# Editing a minibinder against carbon monoxide dehydrogenase subunit G

The target was subunit G of carbon monoxide dehydrogenase from Chloroflexota, possibly a single domain of it. Its site consisted mainly of a helical surface, where nonpolar residues lay between charged and polar ones, together with a neighbouring nonpolar patch on the strands.

Target sequence: MKVEGTFTIKADKDRVWALLQDPDVLAVCIPGCEKLEPTGDDTFAATLNVGVAGIKGRYQGTVAVADRDPPHGYRMIVEGSGGPGFVKGEGTFSLAEKKPGVTTIHAAGDAQAGGTLARVGQRLMLQAAKLLMKQFFTRLNKEATAR

Starting binder, 75 residues: NKIKKELKIQMKALKKFVKENADDDEEVKEIFSEIKESFKKILKLEDEEEIKEAAKELTVKIQMLELIIVLKAEQ

In silico complex, binder last:
């Protein structure tokens, strides 16, 4: 399952890069993330609590960052699991300064689901993935413009 | 059947949630219609294991649609 998008963040490229390196910022930007703890220089353990309308799921996962090219981009490798199954994926972020104080991020990812999650169909998974990606960068923009 | 009764409750709650939060969203209503058709098929099943497996899948689809609706509202 492939998803991509281009997003605008109201901050210069170096600031956007620094925010993306901060696990506390990432935890705020990831919908449902309760905790994102460093486990090494390039690795994190994630705890997610995702649920609406009286149905909640708790997920545990890992994030690994690779191929850093400061402040231009990097690659992420993610894994997560919970009650209905698991997700594995990777993605890339590429940053470009559109003008002073405005950064464009191109994000592209490829993820696979297993267990009951795989049986819900690619259409629903793609819809959710696109919305989660959009929400991440909406929250990142809020963090970039706060203070 | 207890599983079918629980699904019926979930379907009523989903219908209300869609109407209250996405009544003007044709894509959401199309997905809801597909979930409704899957529910009708489950009601026709008689084998306990088939019912259990189909119900697990439907419950995850319901959860995914609810998530989609919430994420759209946060924009």
């Amino acid at each position: 399952m492939k998803v991509e998008g281009t997003f605008t963040i109201k901050a210069d490229k170096d600031r956007v890069w620094a925010l993306l390196q901060d696990p506390d910022v990432l935890a705020v930007c990831i919908p449902g993330c309760e905790k994102l703890e460093p486990t090494g220089d390039d690795t994190f353990a994630a705890t997610l609590n995702v649920g609406v309308a009286g149905i909640k799921g708790r997920y545990q996962g890992t994030v690994a960052v690779a191929d850093r090219d400061p402040p231009h981009g990097y690659r992420m490798i993610v894994e997560g699991s919970g009650g209905p199954g698991f997700v594995k994926g990777e993605g890339t972020f590429s940053l470009a300064e559109k003008k002073p104080g405005v950064t464009t991020i191109h994000a592209a990812g490829d993820a696979q689901a297993g267990g009951t999650l795989a049986r819900v169909g690619q259409r629903l998974m793609l819809q959710a993935a696109k919305l989660l990606m959009k929400q991440f960068f909406t929250r990142l923009n809020k963090e970039a413009t706060a203070r | 059947n207890k599983i079918k009764k629980e699904l019926k409750i979930q379907m009523k709650a989903l219908k209300k949630f869609v109407k209250e939060n996405a009544d003007d969203d044709e894509e959401v209503k199309e997905i809801f219609s597909e979930i409704k058709e899957s529910f009708k098929k489950i009601l026709k099943l008689e084998d306990e294991e088939e019912i259990k497996e189909a119900a697990k899948e439907l419950t995850v689809k319901i959860q995914m649609l609810e998530l989609i609706i919430v994420l759209k509202a946060e924009q």

Helix 3 of the starting binder supplied most of the interface, reaching from target T116 to R139 and across to target V50 and V52. Helix 2 met target R123, L124 and Q127. All structures and outcomes here were computed, and none was confirmed by experiment.

## 1. E74Q

The E74Q variant was predicted to bind the target about as well as the starting design. Near the end of helix 3, binder E74 had made a hydrogen bond to target Q135 and a salt bridge to target R139. Neutral glutamine only grazed them, and the distant bridge from binder E53 to target R119 also disappeared. These losses apparently cost little, but the edit was not kept.

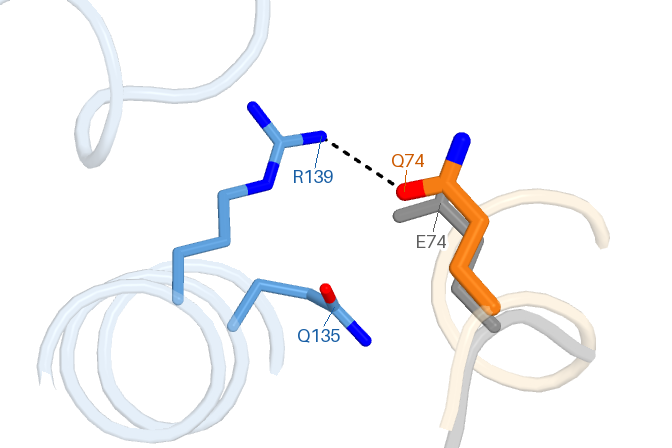
E74Q beside target Q135 and R139, with the old side chain gray, the new one orange and target residues blue. Dashes in these pictures mark polar contacts in a single prediction; the text follows the consensus of the predictions, so the two can differ.

## 2. E57D/I68Y

With E57D/I68Y, the binder's modelled engagement with the target was impaired. On helix 3, E57 had rested against target R119, and I68 against target A128 and L131. The variant could not be placed reliably, so its contacts were unknown. A bulky, polar tyrosine may have fitted that nonpolar surface poorly, although the edits' effects could not be separated. Both were dropped.

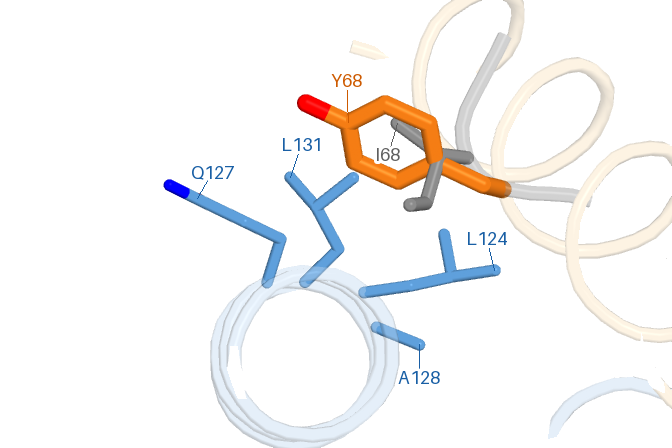
I68Y with target L124, Q127, A128 and L131.

## 3. E30D

The prediction for E30D was a neutral change. On helix 2, E30 had formed a salt bridge with target R123, which the shorter aspartate hardly reached. That bridge therefore seemed dispensable. The starting design remained the best so far.

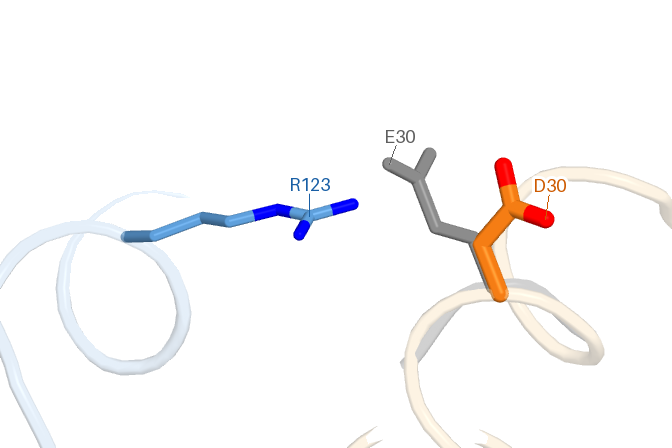
E30D with target R123.

## 4. I68L

In silico, I68L lowered affinity for the target. Isoleucine had sat against target A128 and L131, whereas the leucine variant yielded no dependable bound structure. The two side chains match in size and differ in branching, which suggested that shape mattered at this point on helix 3. I68 was retained.

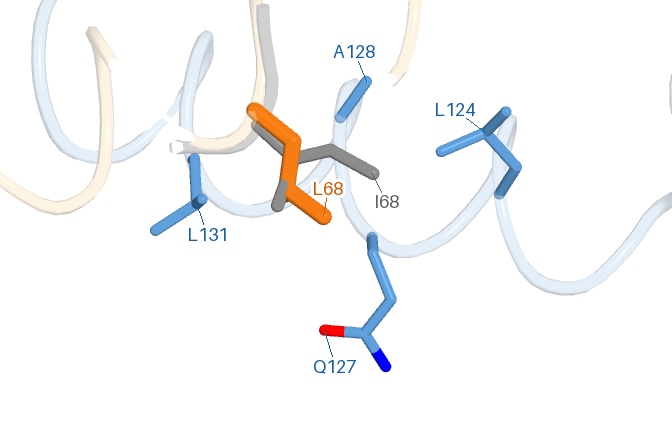
I68L with target L124, Q127, A128 and L131.

## 5. E53D/E57V

Making E53D/E57V improved predicted binding. On helix 3, D53 preserved the salt bridge to target R119. V57 lay against that arginine, as glutamate had, and also reached target T116, while binder V60 gained contact with target P84. Closer nonpolar packing beside an intact charge pair may explain the gain, but neither edit was tested alone. This became the best design so far.

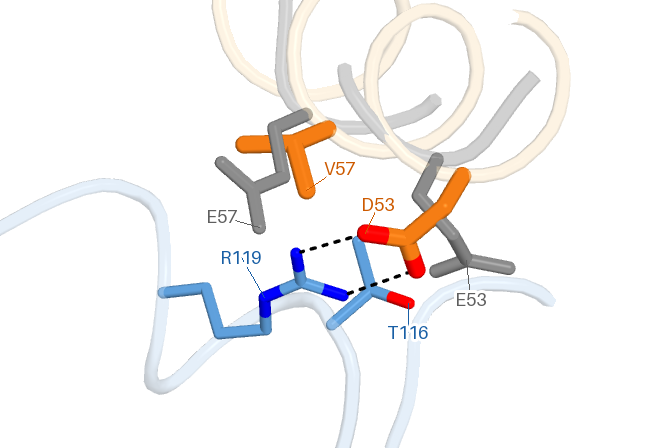
E53D/E57V with target T116 and R119.

## 6. I68L/V70M

The I68L/V70M variant was expected to bind worse than the best design so far. There, binder I68 touched target L124, Q127, A128 and L131, of which leucine kept only Q127 and L131. Further along helix 3, M70 met target V52 as valine had. Binder L71 gained contact with target P31 and a backbone hydrogen bond to target Q135, while binder E74 lost its bond to that glutamine. Given trial 4, I68L was the likelier cause, and neither edit was kept.

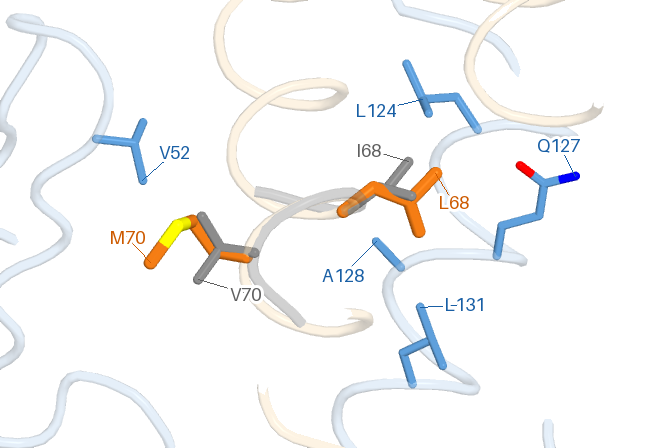
I68L/V70M with target V52, L124, Q127, A128 and L131.

## 7. I31V/M64F

When the binder took on I31V/M64F, its computed engagement was preserved. V31 on helix 2 still touched target L124. On helix 3, F64 kept methionine's contacts with target V120 and M125 and exchanged target L124 for L117 and A128. This nonpolar area seemed to accommodate a ring, but the pair offered no advantage and was set aside.

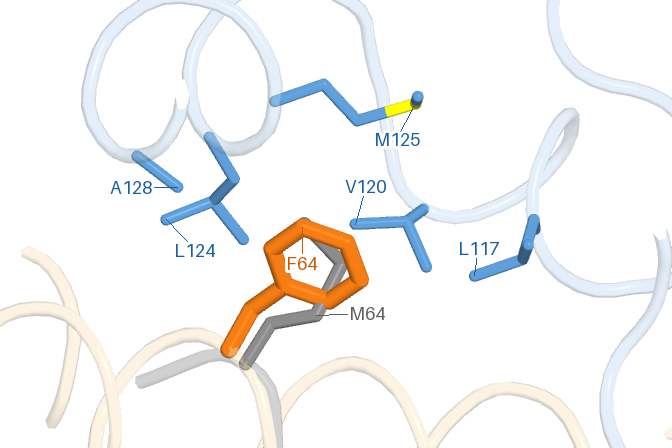
M64F with target L117, V120, L124, M125 and A128.

## 8. V60L/I68A

V60L/I68A amounted to a predicted setback. On helix 3, L60 kept valine's contacts with target P84, T116 and V120 and added L117. The small A68 lost target L124 and A128 and only brushed Q127 and L131. That missing packing plausibly caused the decline, though a cost from V60L could not be excluded. Both edits were discarded.

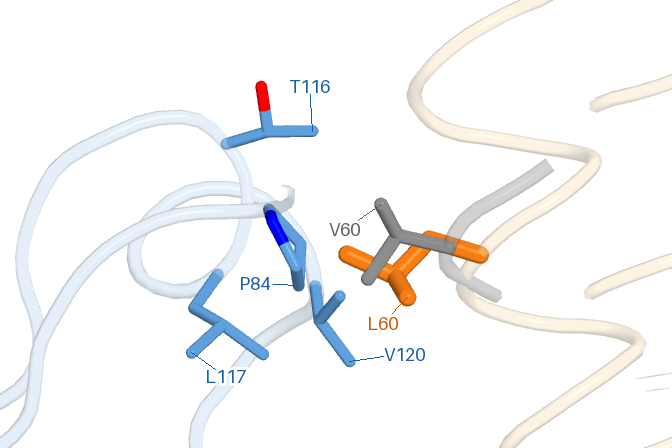
V60L with target P84, T116, L117 and V120.

## 9. L71M

L71M reduced the computed affinity. Late in helix 3, both leucine and methionine lay against target L131 and L132, so the contacts did not explain the result. The more flexible methionine may have fitted less snugly. L71 stayed.

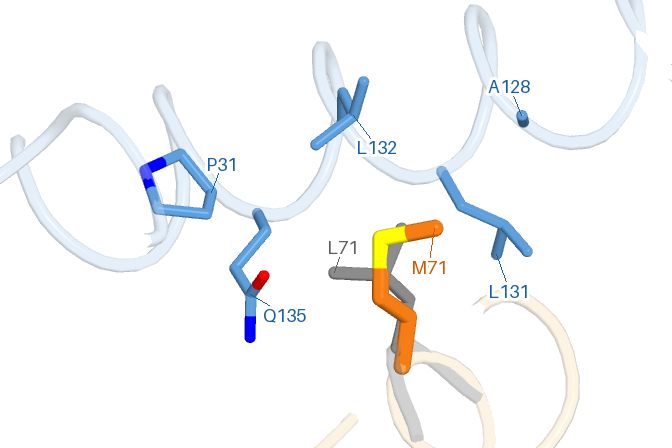
L71M with target P31, A128, L131, L132 and Q135.

## 10. E27D/E34D

Making E27D/E34D left predicted binding about the same. On helix 2, E27 had leaned on target Q127 and hydrogen-bonded to it, whereas D27 only skimmed target R123 and Q127. D34 lost the salt bridge to target R123 and found no lasting partner, while binder E30 settled against that arginine. The original polar links apparently added little. The pair was not carried forward.

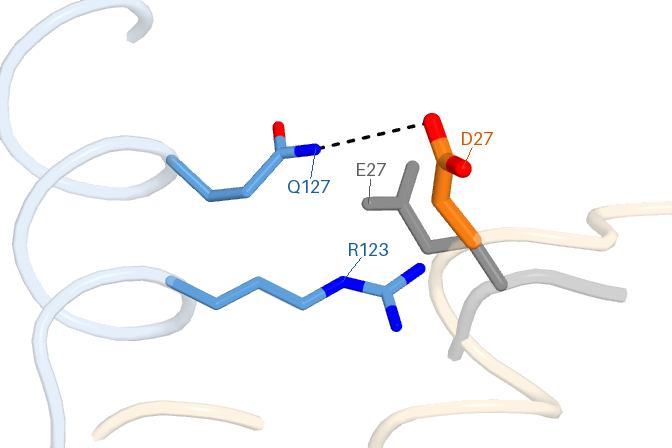
E27D with target R123 and Q127.

## 11. I35F

The I35F variant was predicted to bind better. I35 on helix 2 had made no consistent contact with the target, but phenylalanine reached target L124. The larger ring probably extended the nonpolar cover over a leucine that helix 3 also touched. I35F joined E53D/E57V in the best design so far.

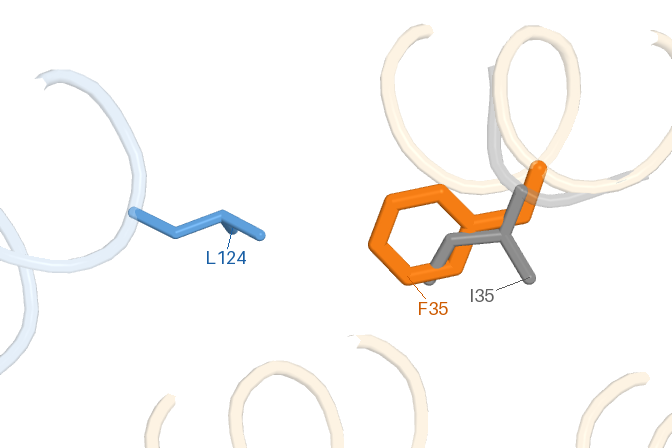
I35F with target L124.

## 12. Q63E

With Q63E, modelled engagement was maintained. Glutamine and glutamate at this helix 3 position both rested on target I55. Their similar shapes suggested that the contact relied on the side chain's carbon stem and tolerated a charged tip. The edit was not adopted.

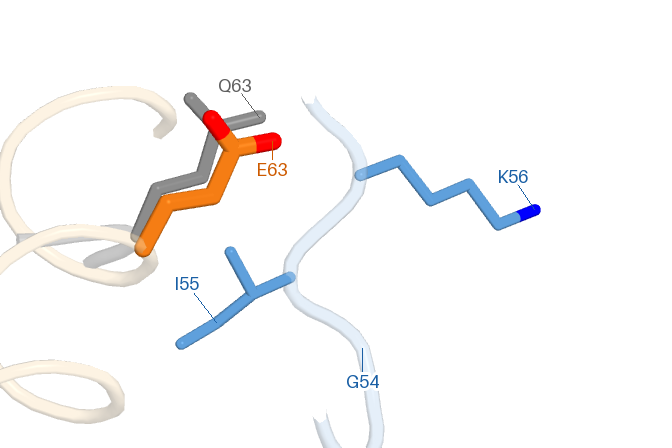
Q63E with target G54, I55 and K56.

## 13. L71F

The prediction for L71F was a large setback. Phenylalanine kept leucine's contacts with target L131 and L132, reached target P31 and made a backbone hydrogen bond to target Q135. Elsewhere, binder Q75 gained a hydrogen bond to target K134, binder F17 moved from target A53 to V52, and binder F35 lost target L124.

The ring may have shifted the binder, gaining local contacts at the expense of the wider fit. Together with L71M, this pointed to a preference for leucine's shape, and L71 was retained.

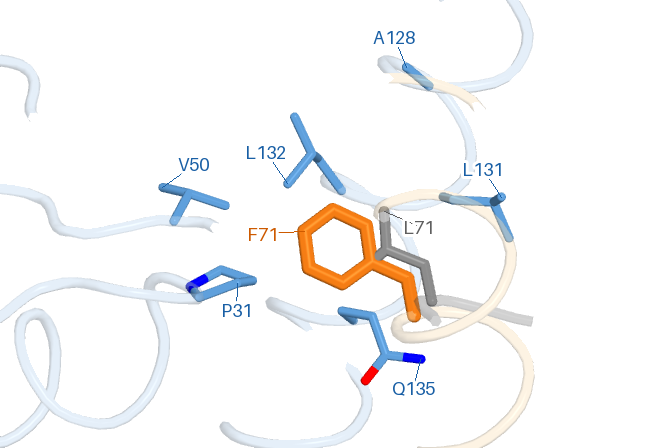
L71F with target P31, V50, A128, L131, L132 and Q135.

## 14. E74A

In silico, E74A did not appreciably alter affinity. Alanine gave up the salt bridge to target R139 and the hydrogen bond to target Q135, which it scarcely touched, while binder E66 gained contact with target V52. As in trial 1, the glutamate's polar links seemed optional. The edit was not kept.

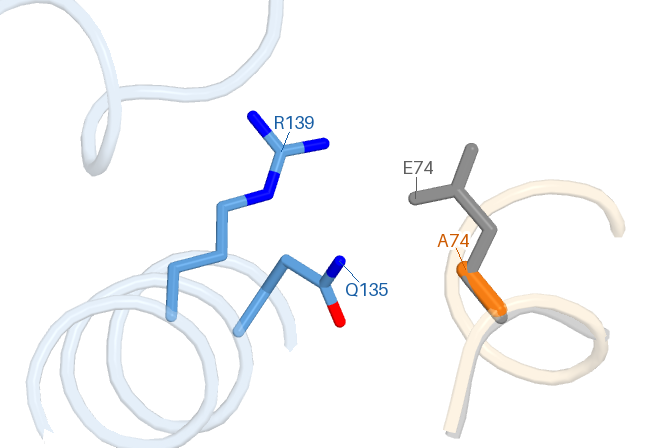
E74A with target Q135 and R139.

## 15. V70I

Introducing V70I left expected binding essentially unchanged. Both side chains met target V52 from helix 3, and isoleucine's extra carbon found no new partner. V70 remained.

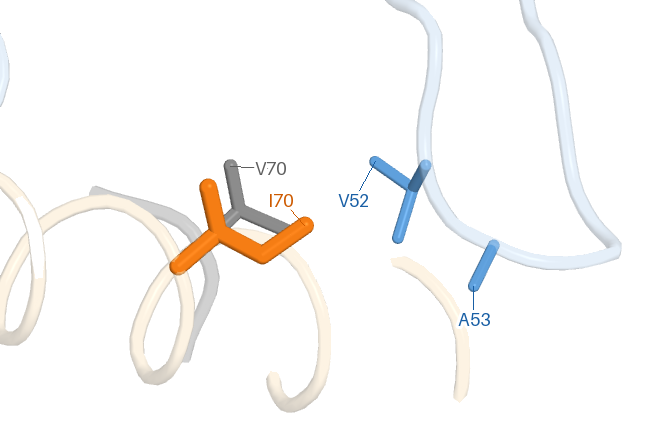
V70I with target V52 and A53.

## 16. E27D

The E27D variant was predicted to bind about as well as the best design so far. Aspartate kept the hydrogen bond to target Q127 and added a salt bridge to target R123. An exposed charge pair competes with water, which may be why it brought no clear gain. The edit was set aside.

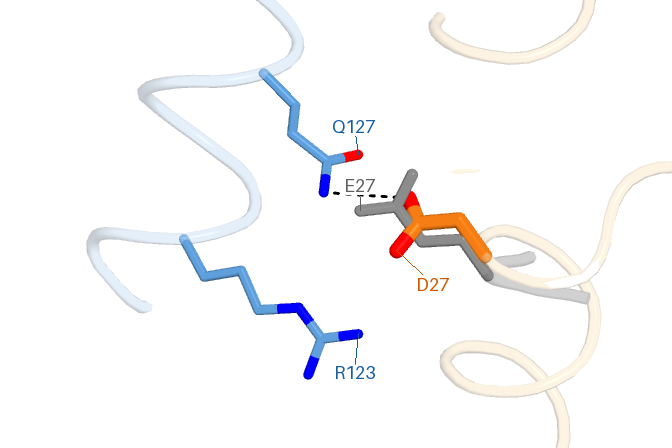
E27D with target R123 and Q127.

## 17. E27W

When the binder took on E27W, its modelled engagement was enhanced. Tryptophan lay against target Q127, replacing glutamate's hydrogen bond. Binder E66 gained contact with target V52, while binder I31 lost target L124. A broad ring can cover a glutamine side chain, and that may have been worth more than the polar links of either acid. The edit was kept.

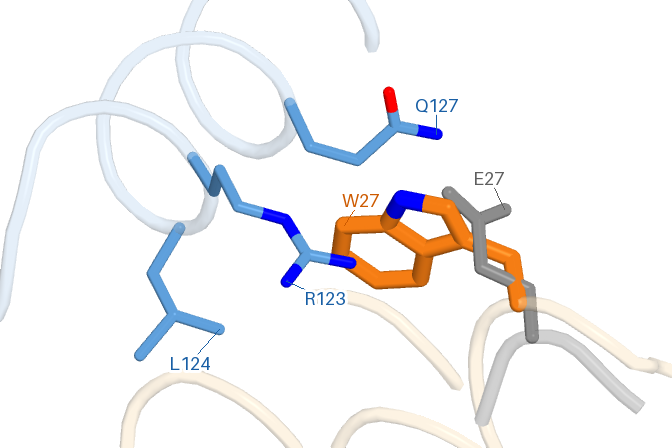
E27W with target R123, L124 and Q127.

## The resulting design and what the target favored

The best design overall carried E27W/I35F/E53D/E57V. It was predicted to bind far better than the start, and its interface was modelled with confidence.

Final sequence: NKIKKELKIQMKALKKFVKENADDDEWVKEIFSEFKESFKKILKLEDEEEIKDAAKVLTVKIQMLELIIVLKAEQ

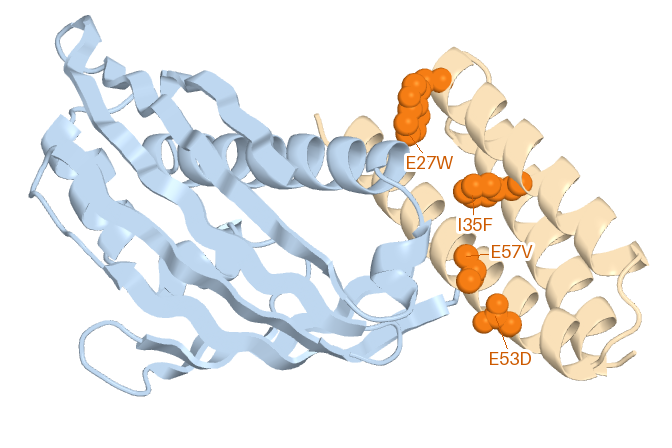
The final complex, with the target pale blue, the binder pale orange and the side chains changed by E27W/I35F/E53D/E57V as orange spheres.

The predictions favored a closely fitted nonpolar face on helix 3. Binder V60, M64, I68 and L71 followed the target surface from T116 to L132, while binder L67 and V70 covered target V50 and V52. Isoleucine was preferred at binder position 68 and leucine at 71: every variant that changed either fared worse, even with conservative replacements. Positions 64 and 70 each tolerated another nonpolar side chain.

Around that core, the predictions favored aromatic residues on helix 2, with F35 against target L124 and W27 against target Q127. They also favored a short acid at binder position 53 combined with valine at 57, beside target R119 and T116. Adding or removing salt bridges to target R123 or R139 made little predicted difference. The changes to avoid were those that shrank, enlarged or reshaped binder I68 or L71, even when they created new contacts.